Antibody Fv variants against a GIY-YIG domain-containing protein

The target was a GIY-YIG domain-containing protein: MPARPTVYIMTNRPRGTLYVGVTGNLVRRVWEHRSHAMPGFTDRYNLEHLVWFEAHDRPGTAIQREKSLKRWRRQWKIELVEAHNPAWRDLWAQIAGP

Starting Fv, with VH and VL each numbered sequentially: VH: QVQLVQSGAEVKKPGASVKVSCKASGYGSDSRLLNWMRQAPGQGLEWMGWILKFARLTTYADKFQGRVTFTLDTSISTAYMELSRLRSDDTAVYYCARPDYRDDGSLGALVIWGQGTLVTVSS VL: DVVMTQSPLSLPVTLGQPASISCRSSQSLLVDDGNNYLHWYLQKPGQSPQLLIYLASNRASGVPDRFSGSGSGTDFTLKISRVEAEDVGVYYCMQSVQVPLTFGQGTKLEIK

Structure prediction before any mutation:
Amino acid sequence: MPARPTVYIMTNRPRGTLYVGVTGNLVRRVWEHRSHAMPGFTDRYNLEHLVWFEAHDRPGTAIQREKSLKRWRRQWKIELVEAHNPAWRDLWAQIAGP
Amino acid sequence: QVQLVQSGAEVKKPGASVKVSCKASGYGSDSRLLNWMRQAPGQGLEWMGWILKFARLTTYADKFQGRVTFTLDTSISTAYMELSRLRSDDTAVYYCARPDYRDDGSLGALVIWGQGTLVTVSS
Amino acid sequence: DVVMTQSPLSLPVTLGQPASISCRSSQSLLVDDGNNYLHWYLQKPGQSPQLLIYLASNRASGVPDRFSGSGSGTDFTLKISRVEAEDVGVYYCMQSVQVPLTFGQGTKLEIK
């Protein structure tokens, strides 16, 4: 699977605390969040569930999108997640593979 | 206190298009994710898709892809559903509906519904 | 797509008696957050649908406690402990685990 710059959203529960990030390696980055391998916001709030992501062709576009999403109102981020993932499923299994 | 008020009934011929409006009013009327359903006479409910207001992101059920377009006019808090190339089996009551994003925990439920718009397609 | 199957499709009941409606999904509606994303609606004659039960078992605001929902996974039940005249209409289950959102066929409840 080609590595693509990806914007993503982590949470602890449906409509819970939301974290927006960007990465060149979604599987590794989400694994790091889930395993609490990095101190910081997601570790402090137990944000272990990947609930949304968006792959981009260019790192610059992904970074711009991530900055935009970080400025969004909380309600707008909730609506974005629910438009793509209405049940707030943890998407980890989908990206980690068998 | 959010209300969804839809446009009135329409009669159309096969091959034409119809555009149904859904106007939001009341406190918390700035809903951004609006669902569209339809119900043929004597039949059940069928989800047509939804639109996310501020991103203008749409998702259409496969059955309607290519024939339906959801749009918004945010200046008047109104959403539109346009269905083209109408057939007699498009005769139905069309509904807009949305979730309630307040702290009630009704995840995924369609809480607020418009009154419905009857579209009749006849030769 | 998740297929939702209701039974019975027609339900004549005597006033004051209990009623029970079944809904089965082709896939589990239980998500890892512990919720079943299954909702029940009532469409009274001439009206829009109205939410009765959300997430399998929670009554919506204003819904009388004679209505209850139960079940998990793929099998769900809506019960009315004592049917009243105002309960007449068509009942629908709906899943919201994934798009497209899908409804059961409906169960028409009538007073006999």
């Amino acid at each position: 699977m080609p590595a693509r710059p990806t914007v993503y959203i982590m949470t602890n529960r449906p409509r819970g605390t939301l974290y927006v990030g960007v990465t060149g390696n979604l599987v590794r980055r989400v694994w790091e969040h889930r395993s609490h391998a990095m101190p910081g916001f997601t570790d402090r709030y137990n944000l272990e569930h990947l609930v949304w992501f968006e792959a981009h062709d260019r790192p610059g576009t992904a970074i711009q999108r991530e900055k935009s999403l970080k400025r969004w109102r909380r309600q707008w981020k909730i609506e974005l997640v629910e438009a793509h993932n209405p049940a707030w499923r943890d998407l980890w299994a989908q990206i980690a593979g068998p | 206190q959010v209300q969804l008020v839809q446009s009135g009934a329409e009669v159309k011929k096969p091959g034409a298009s119809v555009k149904v409006s859904c106007k939001a009013s009341g406190y918390g009327s700035d809903s951004r994710l609006l669902n569209w359903m339809r119900q043929a006479p004597g039949q059940g409910l069928e989800w047509m898709g939804w639109i996310l207001k501020f991103a203008r992101l749409t998702t259409y059920a496969d059955k309607f892809q290519g024939r339906v377009t959801f749009t918004l006019d945010t200046s008047i808090s109104t959403a539109y559903m346009e269905l083209s190339r109408l057939r007699s089996d498009d005769t139905a009551v069309y509904y807009c509906a949305r979730p309630d994003y307040r702290d009630d925990g009704s995840l995924g439920a369609l809480v607020i519904w418009g009154q419905g718009t009857l579209v009749t397609v006849s030769s | 797509d998740v297929v939702m199957t209701q039974s019975p499709l027609s339900l004549p009941v005597t006033l004051g008696q209990p009623a029970s409606i079944s809904c089965r999904s082709s896939q589990s509606l239980l998500v890892d957050d512990g919720n079943n994303y299954l909702h029940w609606y009532l469409q009274k004659p001439g009206q829009s649908p109205q939410l009765l039960i959300y997430l399998a078992s929670n009554r919506a605001s204003g819904v009388p406690d004679r209505f209850s929902g139960s079940g998990s996974g793929t099998d769900f039940t809506l019960k009315i402990s004592r049917v009243e005249a105002e309960d007449v209409g068509v009942y629908y289950c709906m899943q919201s685990v994934q798009v497209p959102l899908t409804f059961g066929q409906g169960t028409k409840l009538e007073i006999k």

All structures and binding outcomes described here came from computation, and none was measured in an experiment.

VL Asp32 to Pro left predicted binding about the same. The CDR-L1 aspartate had lain near the like-charged target Asp90, whereas proline made no lasting contact, and VH Trp50 lost its packing against target Pro86. Any relief of repulsion brought no net benefit, and the starting design remained the parent.

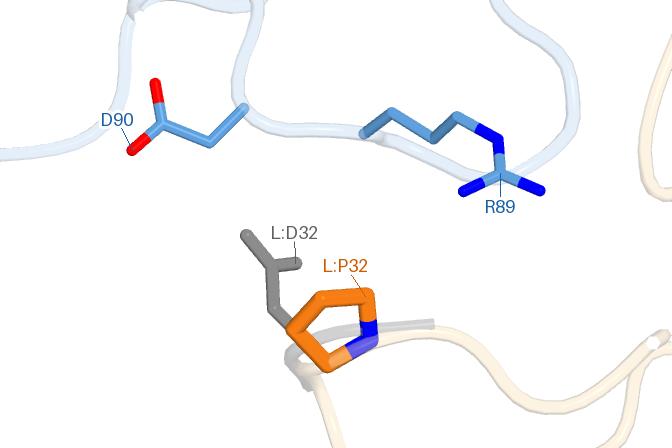
VL Asp32 to Pro near target Arg89 and Asp90, with the old side chain gray, the new one orange and target residues blue. Dashes in these pictures mark polar contacts in a single prediction; the description keeps to bonds found in a majority of the models.

VL Ser96 to Glu was predicted to weaken binding greatly. The CDR-L3 serine had only grazed target Pro86 and Ala87, perhaps leaving little room for a longer, charged side chain. The variant could not be placed reliably on the target.

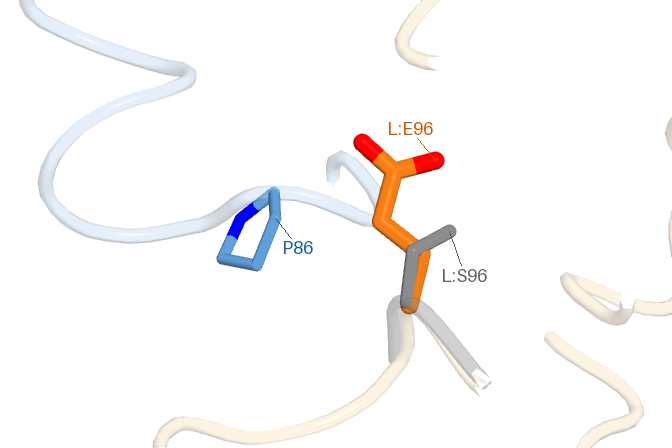
VL Ser96 to Glu, overlaid on the parent's pose, beside target Pro86.

VL Tyr37 to Asp was far inferior by the score. This CDR-L1 tyrosine had rested against target Ala87 and hydrogen-bonded to its backbone. No dependable complex emerged with aspartate, which was probably too short to do either.

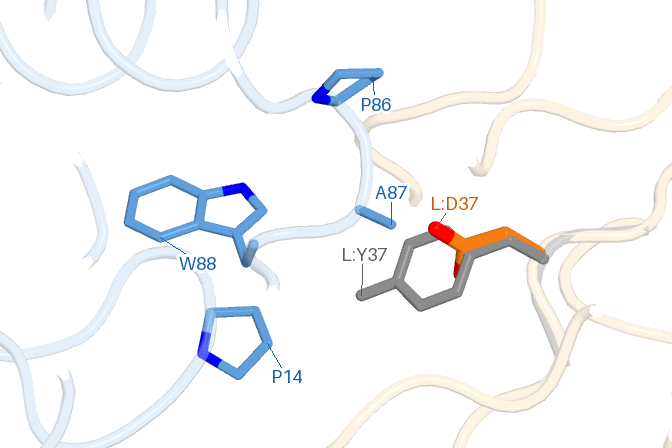
VL Tyr37 to Asp, overlaid on the parent's pose, with target Pro14, Pro86, Ala87 and Trp88.

With VH Phe54 to Val, the design was predicted to bind better and became the parent. Both CDR-H2 side chains packed against target Trp72 and Trp76. Elsewhere, target Arg15 gained a hydrogen bond to the VH Asp103 backbone and packing from VH Asp104, while VH Trp50 lost its hydrogen bond to the target Ala83 backbone. The smaller valine may have kept the hydrophobic contact while letting the Fv settle differently.

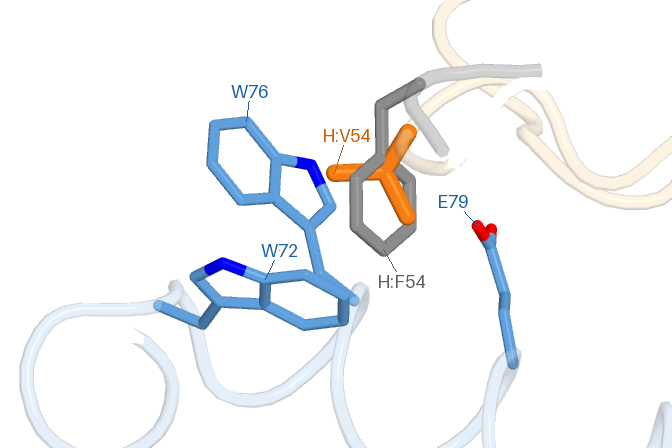
VH Phe54 to Val with target Trp72, Trp76 and Glu79.

VH Arg32 to Leu together with VH Ser106 to Asp was about level with the parent by the score and was not kept. In CDR-H1, leucine retained arginine's packing against target Trp76 and its backbone hydrogen bond to Glu79, and added packing against Trp72 and Glu79. In CDR-H3, aspartate brushed target Arg15, where serine had made no stable contact. VH Asp30 gained a hydrogen bond to target Trp76, as did VH Ser31 and Leu33 to Glu79. These gains may have been offset by the contacts that VH Leu52, Val54 and Asp103 lost with target Glu79, Trp76 and Arg15, respectively.

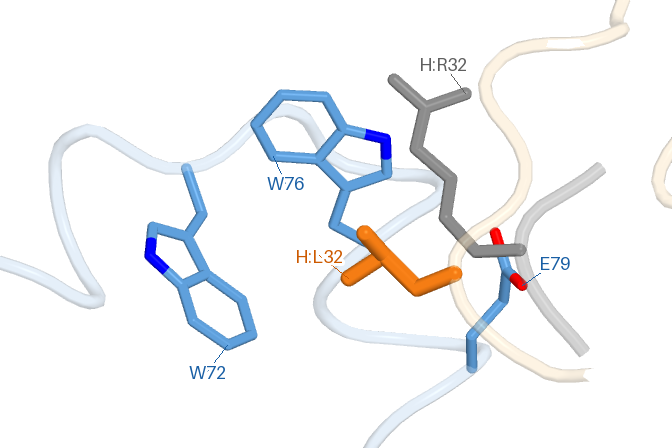
VH Arg32 to Leu with target Trp72, Trp76 and Glu79.

The VH Tyr101 to Lys design was predicted to bind worse. The CDR-H3 tyrosine had lain against target Arg15, Gln75, Ile78 and Glu79. A slender lysine presumably could not replace that broad ring, although its placement was too uncertain to show this.

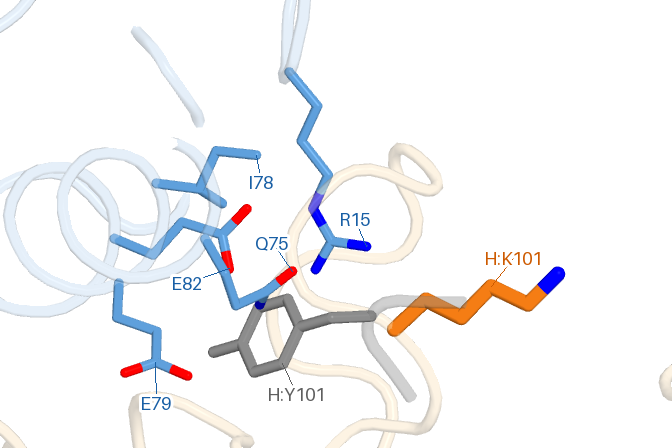
VH Tyr101 to Lys, overlaid on the parent's pose, with target Arg15, Gln75, Ile78, Glu79 and Glu82.

Much weaker binding was predicted for VH Asp100 to Trp. This CDR-H3 aspartate had made only glancing contact with target Arg15, and the variant had no well-defined binding mode. The contacts did not explain so large a loss, though the bulky indole may have distorted the loop.

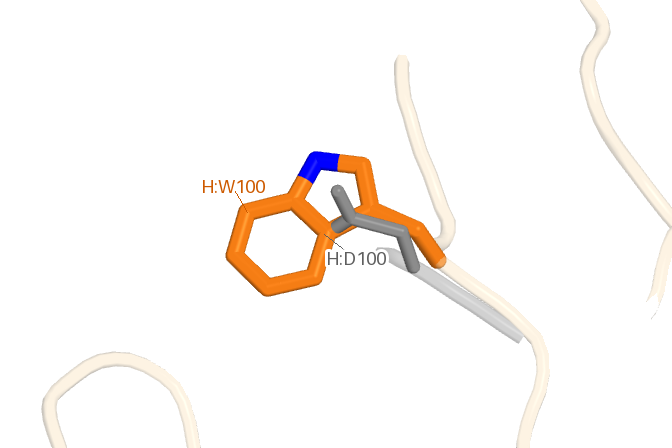
VH Asp100 to Trp, overlaid on the parent's pose, with no target residue close enough to draw.

VH Leu52 to Trp was predicted to weaken binding sharply. The CDR-H2 leucine had fitted against target Glu79 and Leu80, whereas tryptophan gave no reliable complex. Though also hydrophobic, it was probably too large to sit against this helix.

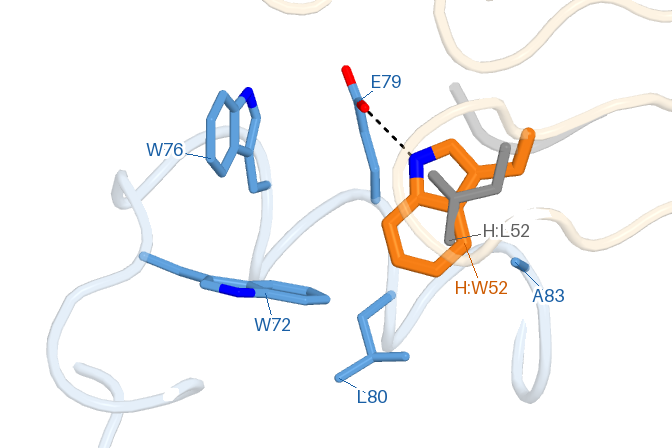
VH Leu52 to Trp with target Trp72, Trp76, Glu79, Leu80 and Ala83.

By the score, VH Tyr101 to Asp was inferior to the parent. The edit removed the ring that had spanned target Arg15, Gln75, Ile78 and Glu79, and left the binding geometry uncertain. Since both charges had fared worse here, lost packing seemed a likelier cause than the sign of the charge.

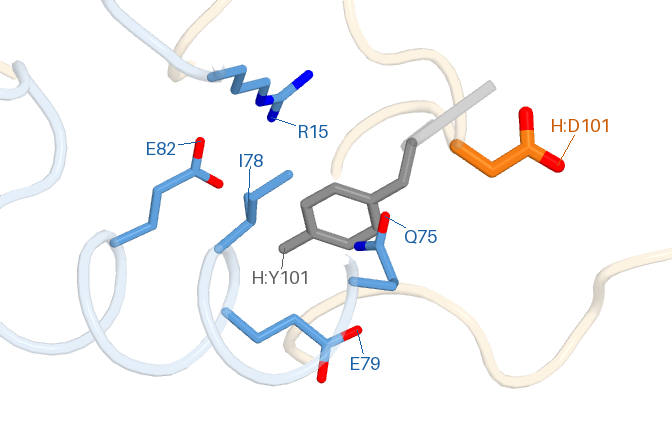
VH Tyr101 to Asp with target Arg15, Gln75, Ile78, Glu79 and Glu82.

The design carrying VH Leu107 to Asp was predicted to bind far worse. The CDR-H3 leucine had packed against target Pro14 and Arg15. Aspartate could in principle pair with arginine, but no convincing arrangement emerged, suggesting that nonpolar contact mattered more here.

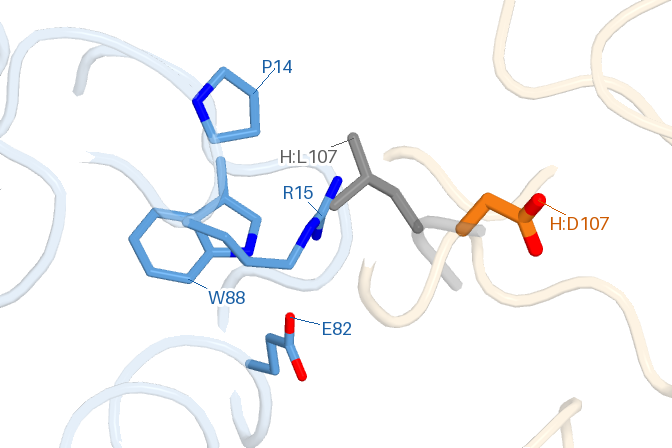
VH Leu107 to Asp with target Pro14, Arg15, Glu82 and Trp88.

VL Ser96 to Tyr was greatly inferior by the score. Serine's light contact with target Pro86 and Ala87 gave way to an uncertain complex. Tyrosine and glutamate differ chemically but both exceed serine in size, which pointed to limited space.

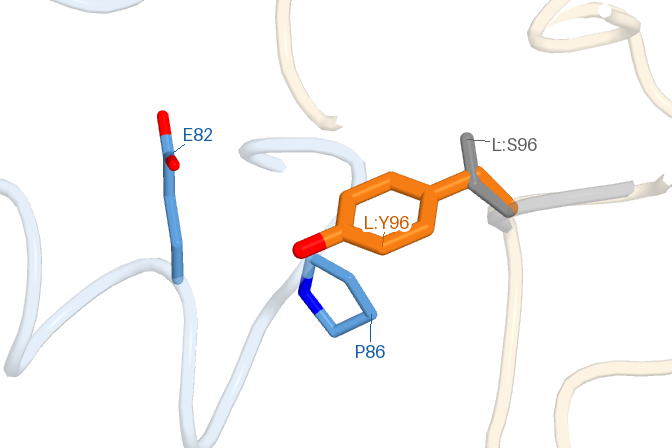
VL Ser96 to Tyr, overlaid on the parent's pose, with target Glu82 and Pro86.

VH Asp104 to Phe combined with VL Asp33 to Arg was predicted to strengthen binding, and both edits were carried forward. The CDR-H3 and CDR-L1 aspartates had packed against target Arg15 and Pro14, respectively, but neither replacement touched the target consistently. Nearby, VL Val31 gained packing against target Ala87, and VL Asp32 exchanged its like-charge approach to target Asp90 for a hydrogen bond to that residue's backbone. The bond from the VH Asp103 backbone to target Arg15 was lost. The benefit may have come indirectly from a better seated CDR-L1, and could not be assigned to either edit alone.

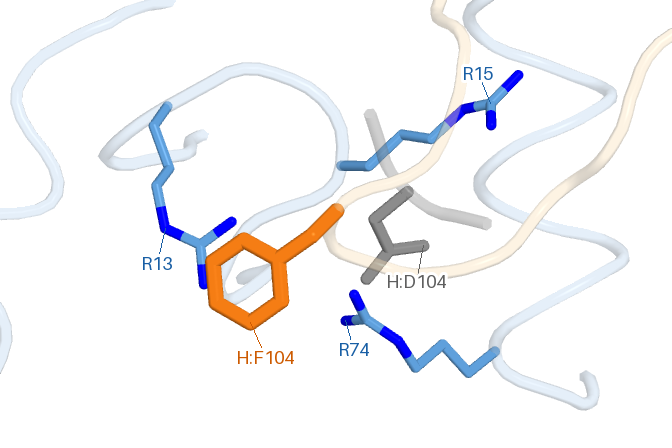
VH Asp104 to Phe with target Arg13, Arg15 and Arg74.

With VH Leu33 to Phe, the design was predicted to bind worse than the new parent. The CDR-H1 phenylalanine kept leucine's contact with target Ala83 and also reached Glu79. VH Asp30 gained a salt bridge to target Arg73, but VH Trp50 no longer packed against target Pro86. The larger ring may have unsettled neighboring packing despite the added contacts.

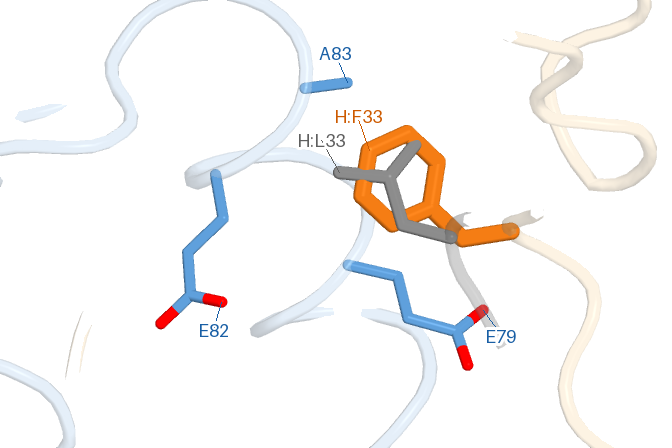
VH Leu33 to Phe with target Glu79, Glu82 and Ala83.

VL Asp32 to Ile was predicted to weaken binding severely. Isoleucine's side chain could not reproduce the hydrogen bond to the target Asp90 backbone, and the Fv's position became uncertain. Proline may have been tolerated earlier because the parent at that stage lacked this bond.

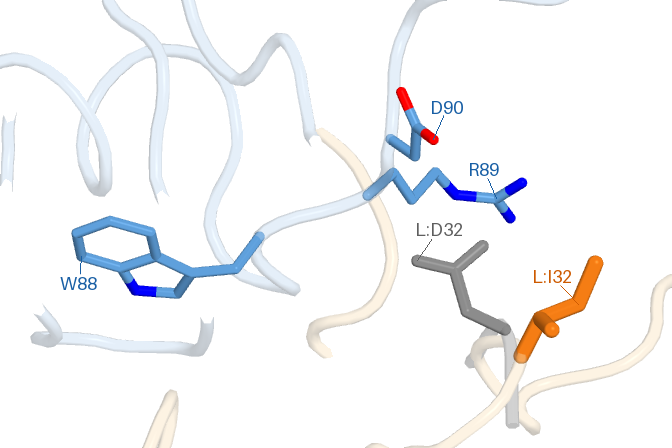
VL Asp32 to Ile with target Trp88, Arg89 and Asp90.

VL Asp32 to Asn was inferior by the score. Asparagine kept the hydrogen bond to the target Asp90 backbone, added another to the Trp88 backbone, and packed against His49, Arg89 and Asp90. These richer contacts did not explain the decline, and keeping the bond was evidently not sufficient.

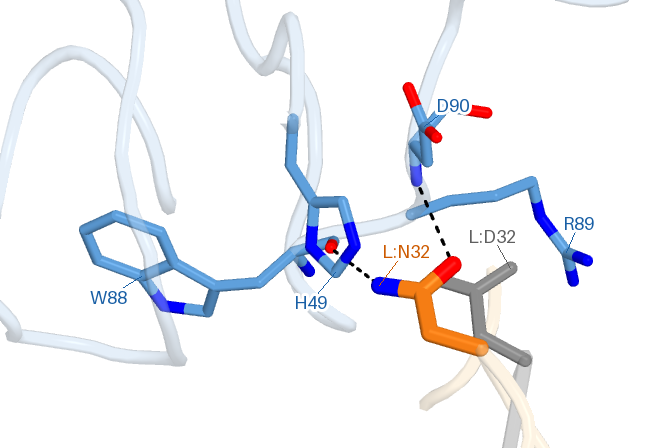
VL Asp32 to Asn with target His49, Trp88, Arg89 and Asp90.

The VH Arg32 to Gly design was predicted to bind far better and became the parent. In the preceding parent, arginine had formed a salt bridge with target Glu79. Glycine hydrogen-bonded to Glu79 through its backbone instead, and the VH Asp103 backbone regained its bond to target Arg15. Arginine and leucine had both made a backbone bond to Glu79 in earlier designs, so the gain may have reflected glycine's small size or flexibility more than that bond alone.

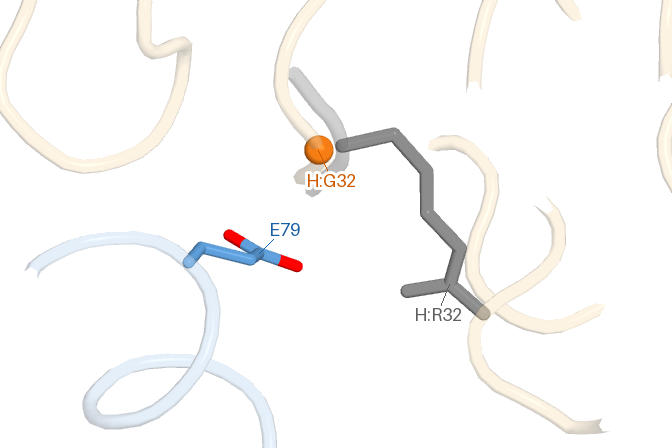
VH Arg32 to Gly beside target Glu79.

VH Tyr101 to Asn was predicted to weaken binding. Asparagine hydrogen-bonded to target Arg15 and Glu79, but kept tyrosine's packing only at Gln75 and no longer reached Ile78. VH Leu33 gained contact with target Glu82, while VH Ser31 lost its hydrogen bond to Glu79. As with lysine and aspartate, a polar side chain seemed a poor substitute for the ring.

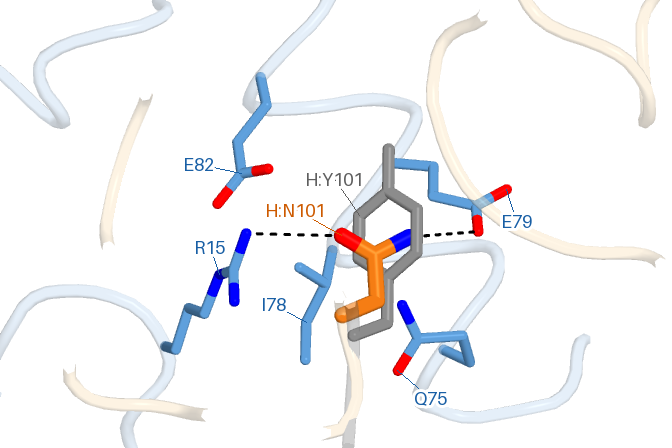
VH Tyr101 to Asn with target Arg15, Gln75, Ile78, Glu79 and Glu82.

The best design overall carried VH Arg32 to Gly, VH Phe54 to Val, VH Asp104 to Phe and VL Asp33 to Arg. It was predicted to bind far better than the starting Fv, and its interface was modelled with confidence.

Its sequence was: VH: QVQLVQSGAEVKKPGASVKVSCKASGYGSDSGLLNWMRQAPGQGLEWMGWILKVARLTTYADKFQGRVTFTLDTSISTAYMELSRLRSDDTAVYYCARPDYRDFGSLGALVIWGQGTLVTVSS VL: DVVMTQSPLSLPVTLGQPASISCRSSQSLLVDRGNNYLHWYLQKPGQSPQLLIYLASNRASGVPDRFSGSGSGTDFTLKISRVEAEDVGVYYCMQSVQVPLTFGQGTKLEIK

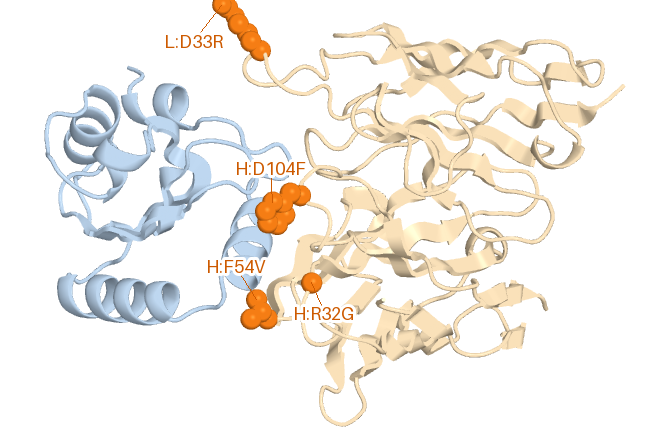
The whole final complex, with the target pale blue, the Fv pale orange and side chains that differ from the start as orange spheres.

Along the target's helical surface, the predictions favored an aromatic ring at VH 101, where tyrosine covered target Gln75, Ile78, Glu79 and the nearby loop residue Arg15. They also favored aliphatic side chains of modest size, with VH Leu33 against target Ala83, VH Leu52 against Glu79, Leu80 and Ala83, and VH Val54 against Trp72 and Trp76. Glycine was preferred at VH 32, where its backbone joined VH Ser31 in hydrogen-bonding to target Glu79.

At the target's loops, the predictions favored nonpolar VH Leu107 against Pro14 and Arg15, and hydrogen bonds from VL Tyr37 and Asp32 to the backbones of target Ala87 and Asp90. VH Phe104 and VL Arg33 were supported only as a pair. The predictions disfavored larger side chains at VH 33, VH 52, VH 100 and VL 96, aspartate at VH 107 or VL 37, loss of the VH 101 ring, and replacement of VL Asp32 once its hydrogen bond had formed.